# Reading a nanobody interface, mutant by mutant

The target is an Ada DNA repair metal-binding domain-containing protein from Bacteroidota, or possibly one domain of it: MINHKDMGSNSEERRKVIIPLIRKGYITLAGYKKGKIYGLLTCSSGKRMEVENRVFFKNEAEATTNGYRPCGHCMKDKYEHWKREHTSKITR

The starting binder is a 114-residue nanobody: QVQLVESGGGLVQAGGSLRLSCAASGSSVSDYLIGWYRQAPGKQRELVAAIFTDGETLYADSVKGRFTLSRDNAKNTVYLQMNSLKPEDTAVYYCNVFYLGDYWGQGTQVTVSS

The predicted pose of the binder on its target:
Amino acid sequence: MINHKDMGSNSEERRKVIIPLIRKGYITLAGYKKGKIYGLLTCSSGKRMEVENRVFFKNEAEATTNGYRPCGHCMKDKYEHWKREHTSKITR
Amino acid sequence: QVQLVESGGGLVQAGGSLRLSCAASGSSVSDYLIGWYRQAPGKQRELVAAIFTDGETLYADSVKGRFTLSRDNAKNTVYLQMNSLKPEDTAVYYCNVFYLGDYWGQGTQVTVSS
Repeated sequence: MINHKDMGSNSEERRKVIIPLIRKGYITLAGYKKGKIYGLLTCSSGKRMEVENRVFFKNEAEATTNGYRPCGHCMKDKYEHWKREHTSKITR
Repeated sequence: QVQLVESGGGLVQAGGSLRLSCAASGSSVSDYLIGWYRQAPGKQRELVAAIFTDGETLYADSVKGRFTLSRDNAKNTVYLQMNSLKPEDTAVYYCNVFYLGDYWGQGTQVTVSS
């Protein structure tokens, strides 16, 4: 898990680090630290997130191991599956 | 399962040089994306340099041309050679594997006097 804030002191410096990491496949997903939500790098909701709350993951396995759940907007099918698993255990 | 230990910090005059070491154990250093980070008092931690598994390197603009990252697979160690040091390079320096989350060692202090 990579913290966005640790990649540089301004957005230009952070972008210069993050773009090569994405291009080489070290980053494929973003996360919202406060909400424990992961999603696609292209998610419009993720673009409004503050730097202090943004993290990056190599893959879904890393995100789920860190306790993150899929985004209900950009990963709707995966979120609905996750929701059914967690709500069915509660209702029964 | 890689363990990393930073060393090589110290006090140095402006314009001087210092070499930091990041010694790995438990796994080969060449299997990981390894970065050097620094944190000055009252500032957020920032990436200084990174070495990819294929050996390609990445540097922050503030250190380009002055710092050189290298890997010695025989010693299982990553080195940060710091030349032309400036007072603004004063910080605690950390090495870390990018995928190990928020795990951080104690770091090594670098102090550059004018």

The site includes the target's N-terminal strand (Met1 to Asn3), a helical surface bearing Asp6, Met7, Lys16, Val17, Leu21 and Lys24, and the loop residue Tyr26. Numbering is sequential along each chain, with no antibody scheme.

All structures and mutation effects here come from computer predictions, not measurements. Each mutant is built on, and compared with, the best design so far: the baseline.

## 1. What does T53M do?

In CDR2, Thr53 hydrogen-bonds to target Tyr26 through both backbone and side chain.

Result: The mutant underperforms in silico and has no reliable pose. Methionine lacks the hydroxyl and may fit poorly, but there are no contacts to confirm this.

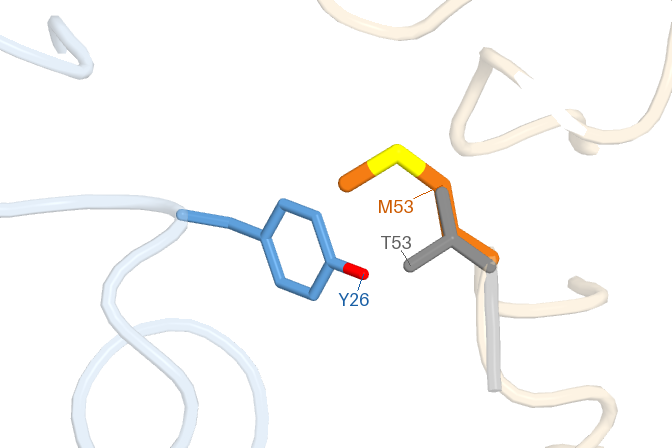
T53M beside target Tyr26, with the old side chain gray, the new one orange and target residues blue. Each close-up shows one of several predicted models, with close polar atoms joined by dashes; a bond that most other predictions lack is treated as absent in the text.

## 2. How do E56S and F98M fare together?

Glu56 in CDR2 packs against target Lys24 and forms a salt bridge with it. Phe98 in CDR3 rests on target Ile2, Met7 and Leu21.

Result: The pair is predicted to boost binding greatly and becomes the baseline. Ser56 hydrogen-bonds to Lys24, and Met98 keeps the same hydrophobic partners. The binder's Tyr99 gains packing on target Ile2, and its Gly101 backbone bonds to target Asn3. Flexible methionine may let CDR3 settle closer, though neither mutation can be credited alone.

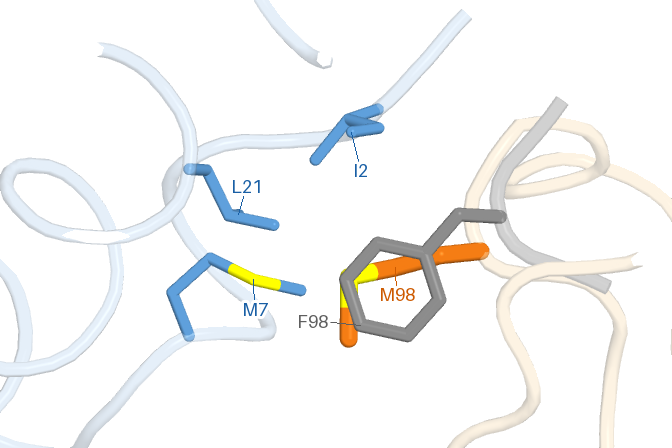
F98M among target Ile2, Met7 and Leu21.

## 3. What happens with L33S and D102S?

Leu33 in CDR1 leans on target Tyr26. Asp102 in CDR3 hydrogen-bonds to target Asn3 and pairs with the charge of target Lys33.

Result: The predicted effect is strongly negative, and no dependable pose emerges. The serines remove a hydrophobic surface and a negative charge, and either loss could matter.

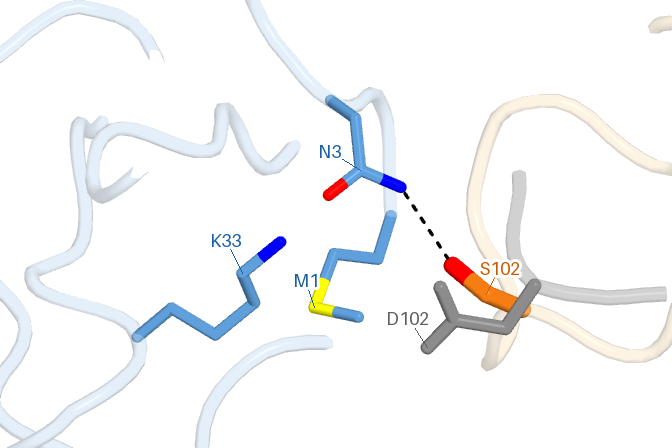
D102S with target Met1, Asn3 and Lys33.

## 4. What about T53D with G101Q?

Thr53 hydrogen-bonds to target Tyr26, while Gly101 in CDR3 uses its backbone to bond with target Met1 and Asn3.

Result: This mutant underperforms badly in silico. Asp53 still bonds to Tyr26. Gln101 reaches target Ile2 and the Asn3 backbone but loses the Met1 bond. The binder's Asp102 lets go of target Asn3 and Lys33, and its Tyr37 leaves target Asp6. A displaced CDR3 is a plausible cause.

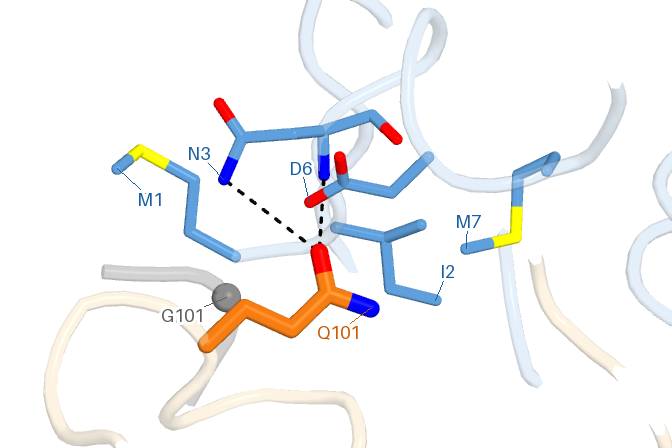
G101Q near target Met1, Ile2, Asn3, Asp6 and Met7.

## 5. How does L33M compare?

Leu33's branched side chain sits against the ring of target Tyr26.

Result: The mutation is predicted to be harmful. Met33 keeps Tyr26 and also reaches target Leu21, so lost contacts do not explain the drop. Leucine's shape may simply fit better.

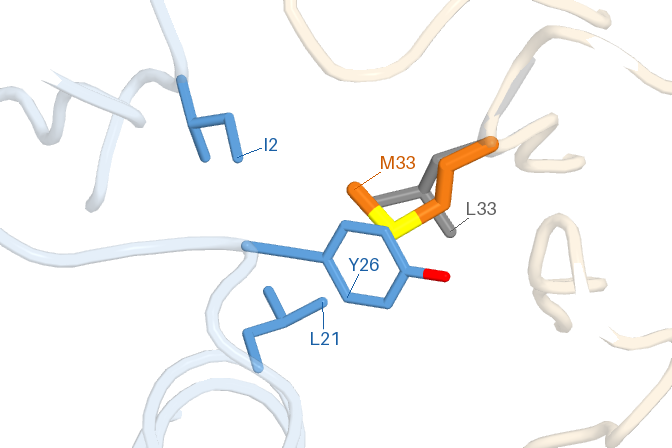
L33M with target Ile2, Leu21 and Tyr26.

## 6. What does G101D do?

Gly101, with its backbone bonds to target Met1 and Asn3, now changes alone.

Result: The mutation is predicted to diminish binding sharply, leaving the pose uncertain. A backbone this close to the target strand may leave no room for a side chain, or may need a conformation that favors glycine.

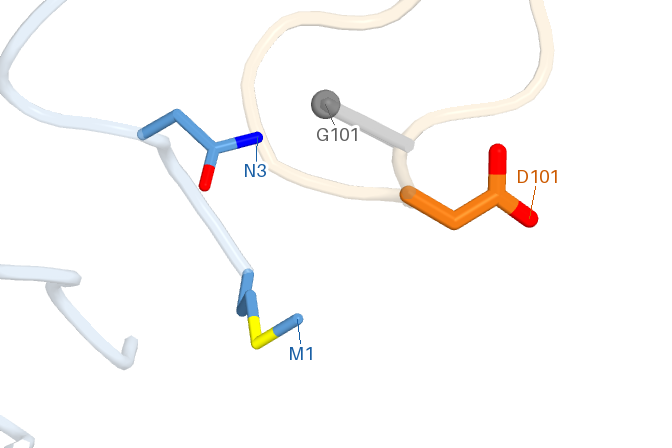
G101D overlaid on the baseline pose, beside target Met1 and Asn3.

## 7. What is the effect of L100R?

Leu100 in CDR3 only grazes target Met1.

Result: The mutant outperforms the baseline in silico and replaces it. Arg100 also just brushes Met1, while the distant framework residue Asp61 gains packing on target Lys16. The contacts offer no clear explanation, although a largely exposed position may suit a charged residue.

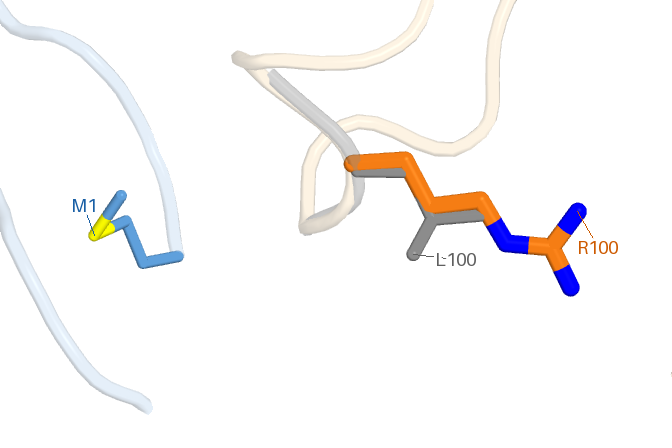
L100R next to target Met1.

## 8. How do L33F and Y99W fare together?

Leu33 touches target Tyr26. Tyr99 in CDR3 lies against target Ile2, Tyr26 and Lys58, hydrogen-bonds to the Tyr26 backbone, and pairs its own backbone with target Met1.

Result: The pair is predicted to be very harmful. Phe33 touches target Leu21 and Tyr26, but Trp99 contacts only Met1, and the binder's Tyr37 comes off target Asp6. The larger rings may not fit together around Tyr26.

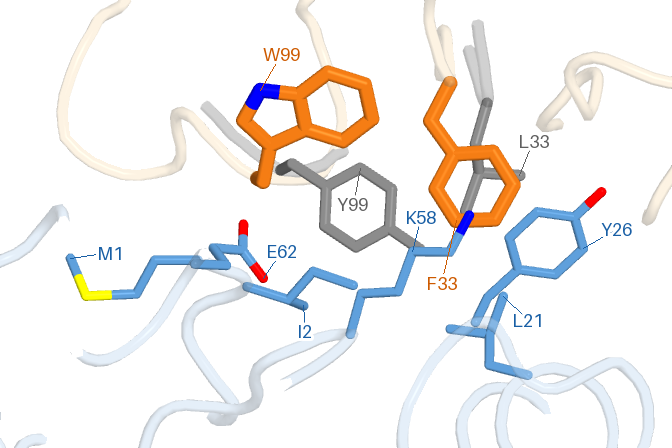
Y99W and L33F with target Met1, Ile2, Leu21, Tyr26, Lys58 and Glu62.

## 9. What happens with F52D and G101S?

Phe52 in CDR2 covers target Leu21, Lys24 and Tyr26. Gly101 bonds to target Met1 and Asn3.

Result: The mutant falls far below the baseline in silico and cannot be placed with confidence. Aspartate brings charge to a largely nonpolar patch, but the loss of Gly101 might be enough by itself.

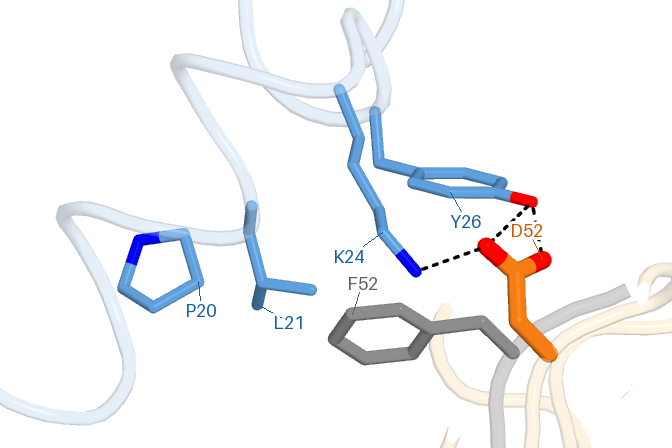
F52D facing target Pro20, Leu21, Lys24 and Tyr26.

## 10. What about S56Q with M98G?

Ser56 hydrogen-bonds to target Lys24, and Met98 nestles against target Ile2 and Met7.

Result: Predicted binding drops steeply, with no trustworthy pose. Glycine probably leaves a gap in the hydrophobic contact, though Gln56 may share the blame.

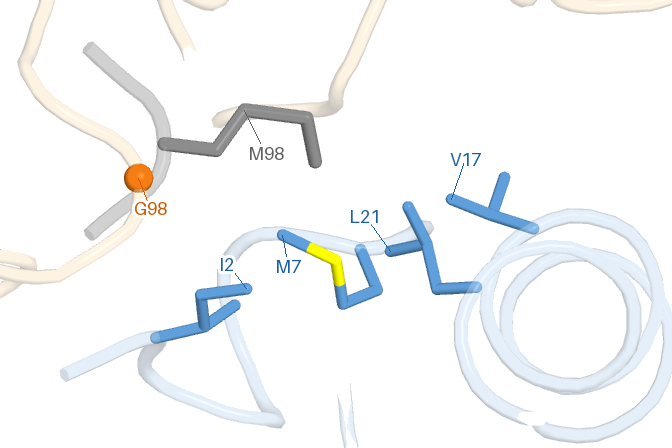
M98G with target Ile2, Met7, Val17 and Leu21.

## 11. How does Y99K compare?

Tyr99 spans target Ile2, Tyr26 and Lys58, and bonds to the backbones of target Met1 and Tyr26.

Result: The predicted effect is negative. Lys99 retains only the backbone bond to Met1. The binder's Met98 gains target Leu21, but its Arg45 loses a salt bridge with target Asp6. Lysine apparently cannot stand in for the ring and hydroxyl, and its charge may sit poorly near Lys58.

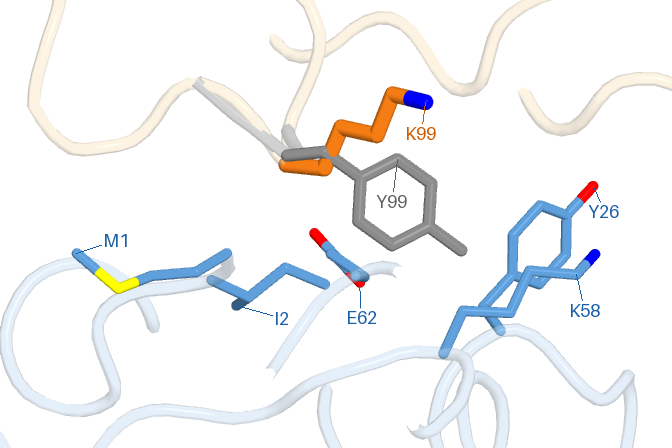
Y99K with target Met1, Ile2, Tyr26, Lys58 and Glu62.

## 12. What does G101M do?

Gly101 meets target Met1 and Asn3 through backbone hydrogen bonds.

Result: The mutation is predicted to be severely harmful. Met101 packs against target Met1, Ile2 and Asn3, but the backbone bonds disappear. The binder's Met98 loses Ile2, and its Asp102 loses Asn3 and target Lys33. The side chain seems to wedge CDR3 away from the strand.

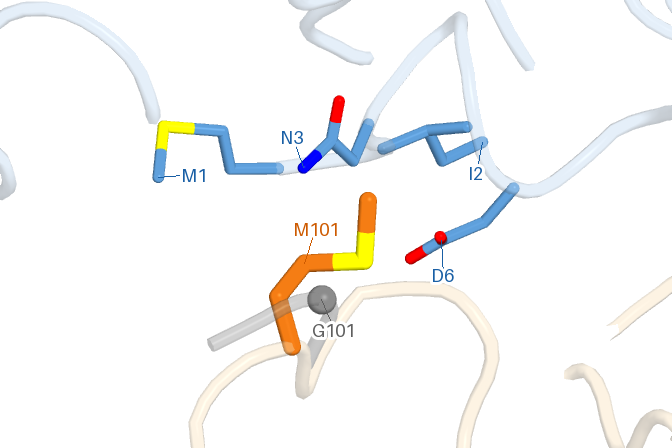
G101M against target Met1, Ile2, Asn3 and Asp6.

## 13. How do F52G and T53I fare together?

Phe52 packs against target Leu21, Lys24 and Tyr26, and neighboring Thr53 hydrogen-bonds to Tyr26.

Result: The pair is predicted to be helpful and is carried forward as the baseline. Gly52 hardly reaches Tyr26. Ile53 keeps the backbone bond and packs on that residue, while the binder's Tyr99 gains target Glu62. Removing the ring may let CDR2 settle differently, but the two contributions cannot be separated.

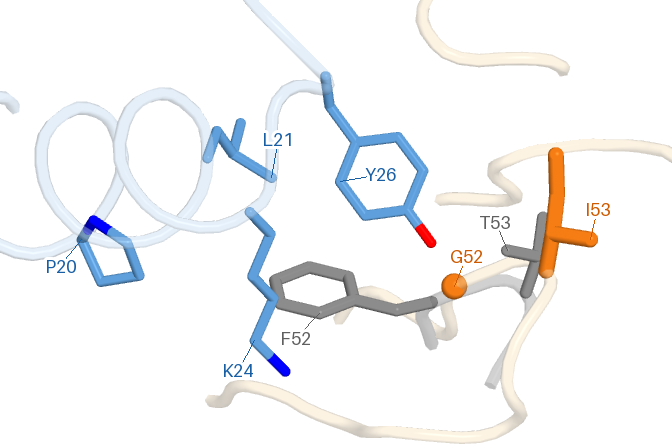
F52G and T53I with target Pro20, Leu21, Lys24 and Tyr26.

## 14. What is the effect of I53W?

Ile53 rests on target Tyr26 and bonds to it through the backbone.

Result: The mutation is predicted to be harmless, but brings no clear gain, so Ile53 stays. Trp53 touches Tyr26 and target Lys58 without the backbone bond. The binder's Leu33 loses target Leu21, and its Tyr99 loses packing on Tyr26. Gains and losses may cancel.

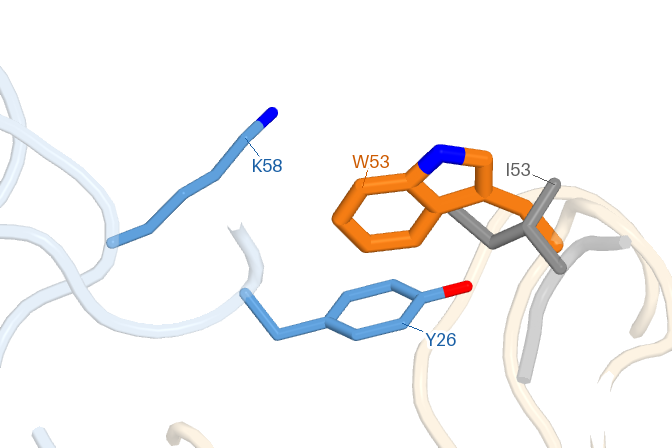
I53W with target Tyr26 and Lys58.

## 15. What happens with I53D and S56G?

Ile53 contacts target Tyr26, while Ser56 by now only skims target Lys24.

Result: The mutant roughly ties in silico, and the baseline stands. Asp53 keeps the backbone bond and trades packing for a side-chain hydrogen bond to Tyr26. Gly56 remains marginal. With Gly52 in place, position 53 seems to accept quite different chemistries.

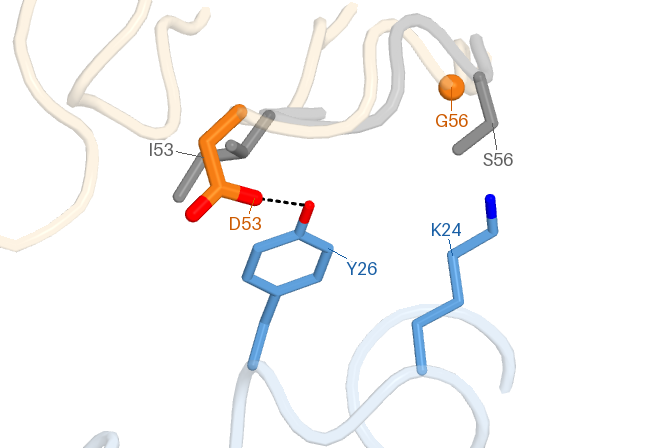
I53D and S56G near target Lys24 and Tyr26.

## 16. What about L33G with M98R?

Leu33 lies against target Leu21 and Tyr26, and Met98 against target Ile2 and Met7.

Result: The pair is predicted to diminish binding greatly, and the pose is unreliable. One mutation strips a nonpolar side chain and the other puts charge into a hydrophobic patch. Either could be responsible.

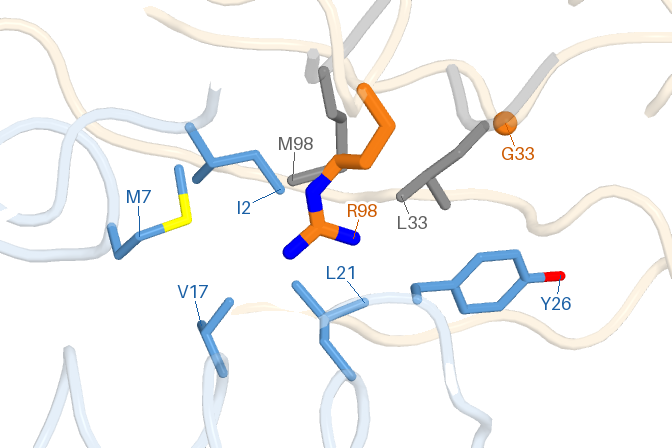
M98R and L33G overlaid on the baseline pose, with target Ile2, Met7, Val17, Leu21 and Tyr26.

## 17. How do S56N and Y99F fare together?

Ser56 lightly touches target Lys24. Tyr99 packs against target Ile2, Tyr26, Lys58 and Glu62, and bonds to the Met1 and Tyr26 backbones.

Result: The predicted effect is strongly negative, with no credible pose. Phenylalanine lacks the hydroxyl that bonds to Tyr26, a likely cause, although Asn56 cannot be cleared.

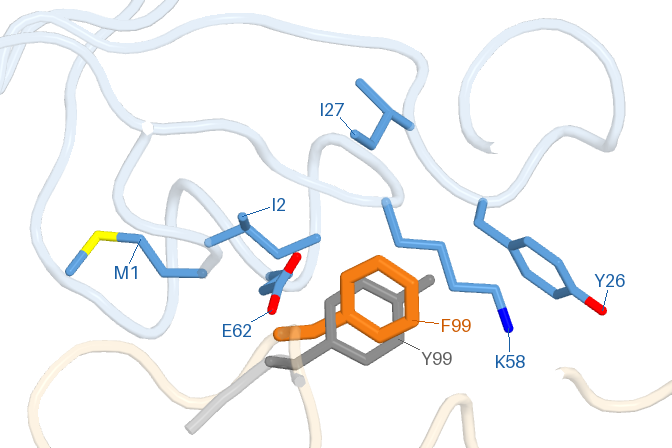
Y99F with target Met1, Ile2, Tyr26, Ile27, Lys58 and Glu62.

## 18. What does L58V do?

Leu58 in CDR2 sits on target Val17 and Leu21.

Result: Predicted binding is about unchanged, and Leu58 is kept. The shorter Val58 touches only Val17, while the binder's Asp54 gains a backbone bond to target Tyr26, which may compensate.

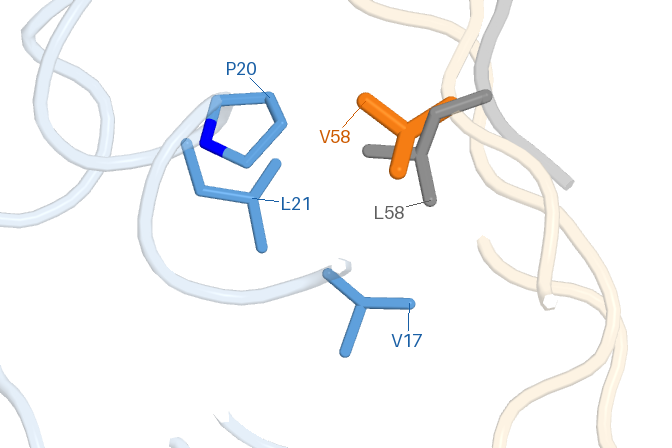
L58V with target Val17, Pro20 and Leu21.

## What this target wants from a binder

The best design comes from mutant 13 and carries F52G, T53I, E56S, F98M and L100R. It far outperforms the start in silico, with a confidently predicted interface: QVQLVESGGGLVQAGGSLRLSCAASGSSVSDYLIGWYRQAPGKQRELVAAIGIDGSTLYADSVKGRFTLSRDNAKNTVYLQMNSLKPEDTAVYYCNVMYRGDYWGQGTQVTVSS

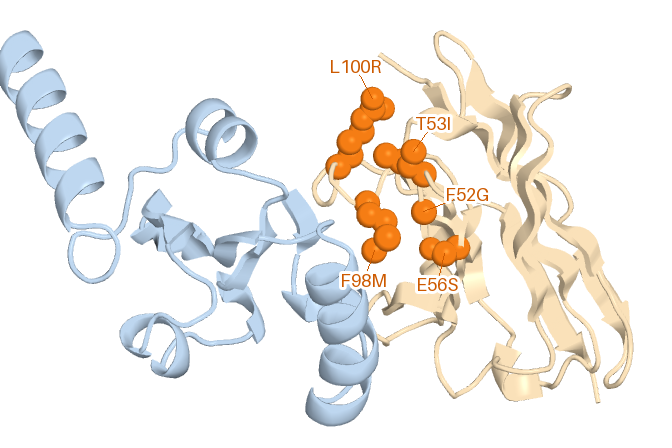
The final complex, with the target pale blue, the binder pale orange and side chains that differ from the start as orange spheres.

The predictions favor a CDR3 that hugs the target's N-terminal strand. The clearest preferences are Gly101, whose backbone bonds to target Met1 and Asn3, and Tyr99, which supplies both a ring and a hydroxyl near target Tyr26. They also favor Leu33 against target Leu21 and Tyr26. Paired mutations suggest keeping a flexible hydrophobic residue at 98, facing target Ile2 and Met7, and aspartate at 102, facing target Asn3 and Lys33.

CDR2 looks more forgiving. With glycine at 52, position 53 accepts isoleucine, tryptophan or, alongside Gly56, aspartate. Small residues appear suitable at 56, and leucine or valine at 58. At the edge of CDR3, arginine is favored over leucine at 100.

The framework contributes contacts that no mutation tests. Tyr37 and Leu47 meet target Asp6 and Met7, while Arg45 and Asp61 form salt bridges with target Asp6 and Lys16.

The predictions argue against adding a side chain at 101, replacing Tyr99 or Leu33, and probably placing glycine or a charge at 98. Extra packing is a poor guide by itself, since both Met33 and Met101 add some and are predicted to weaken binding.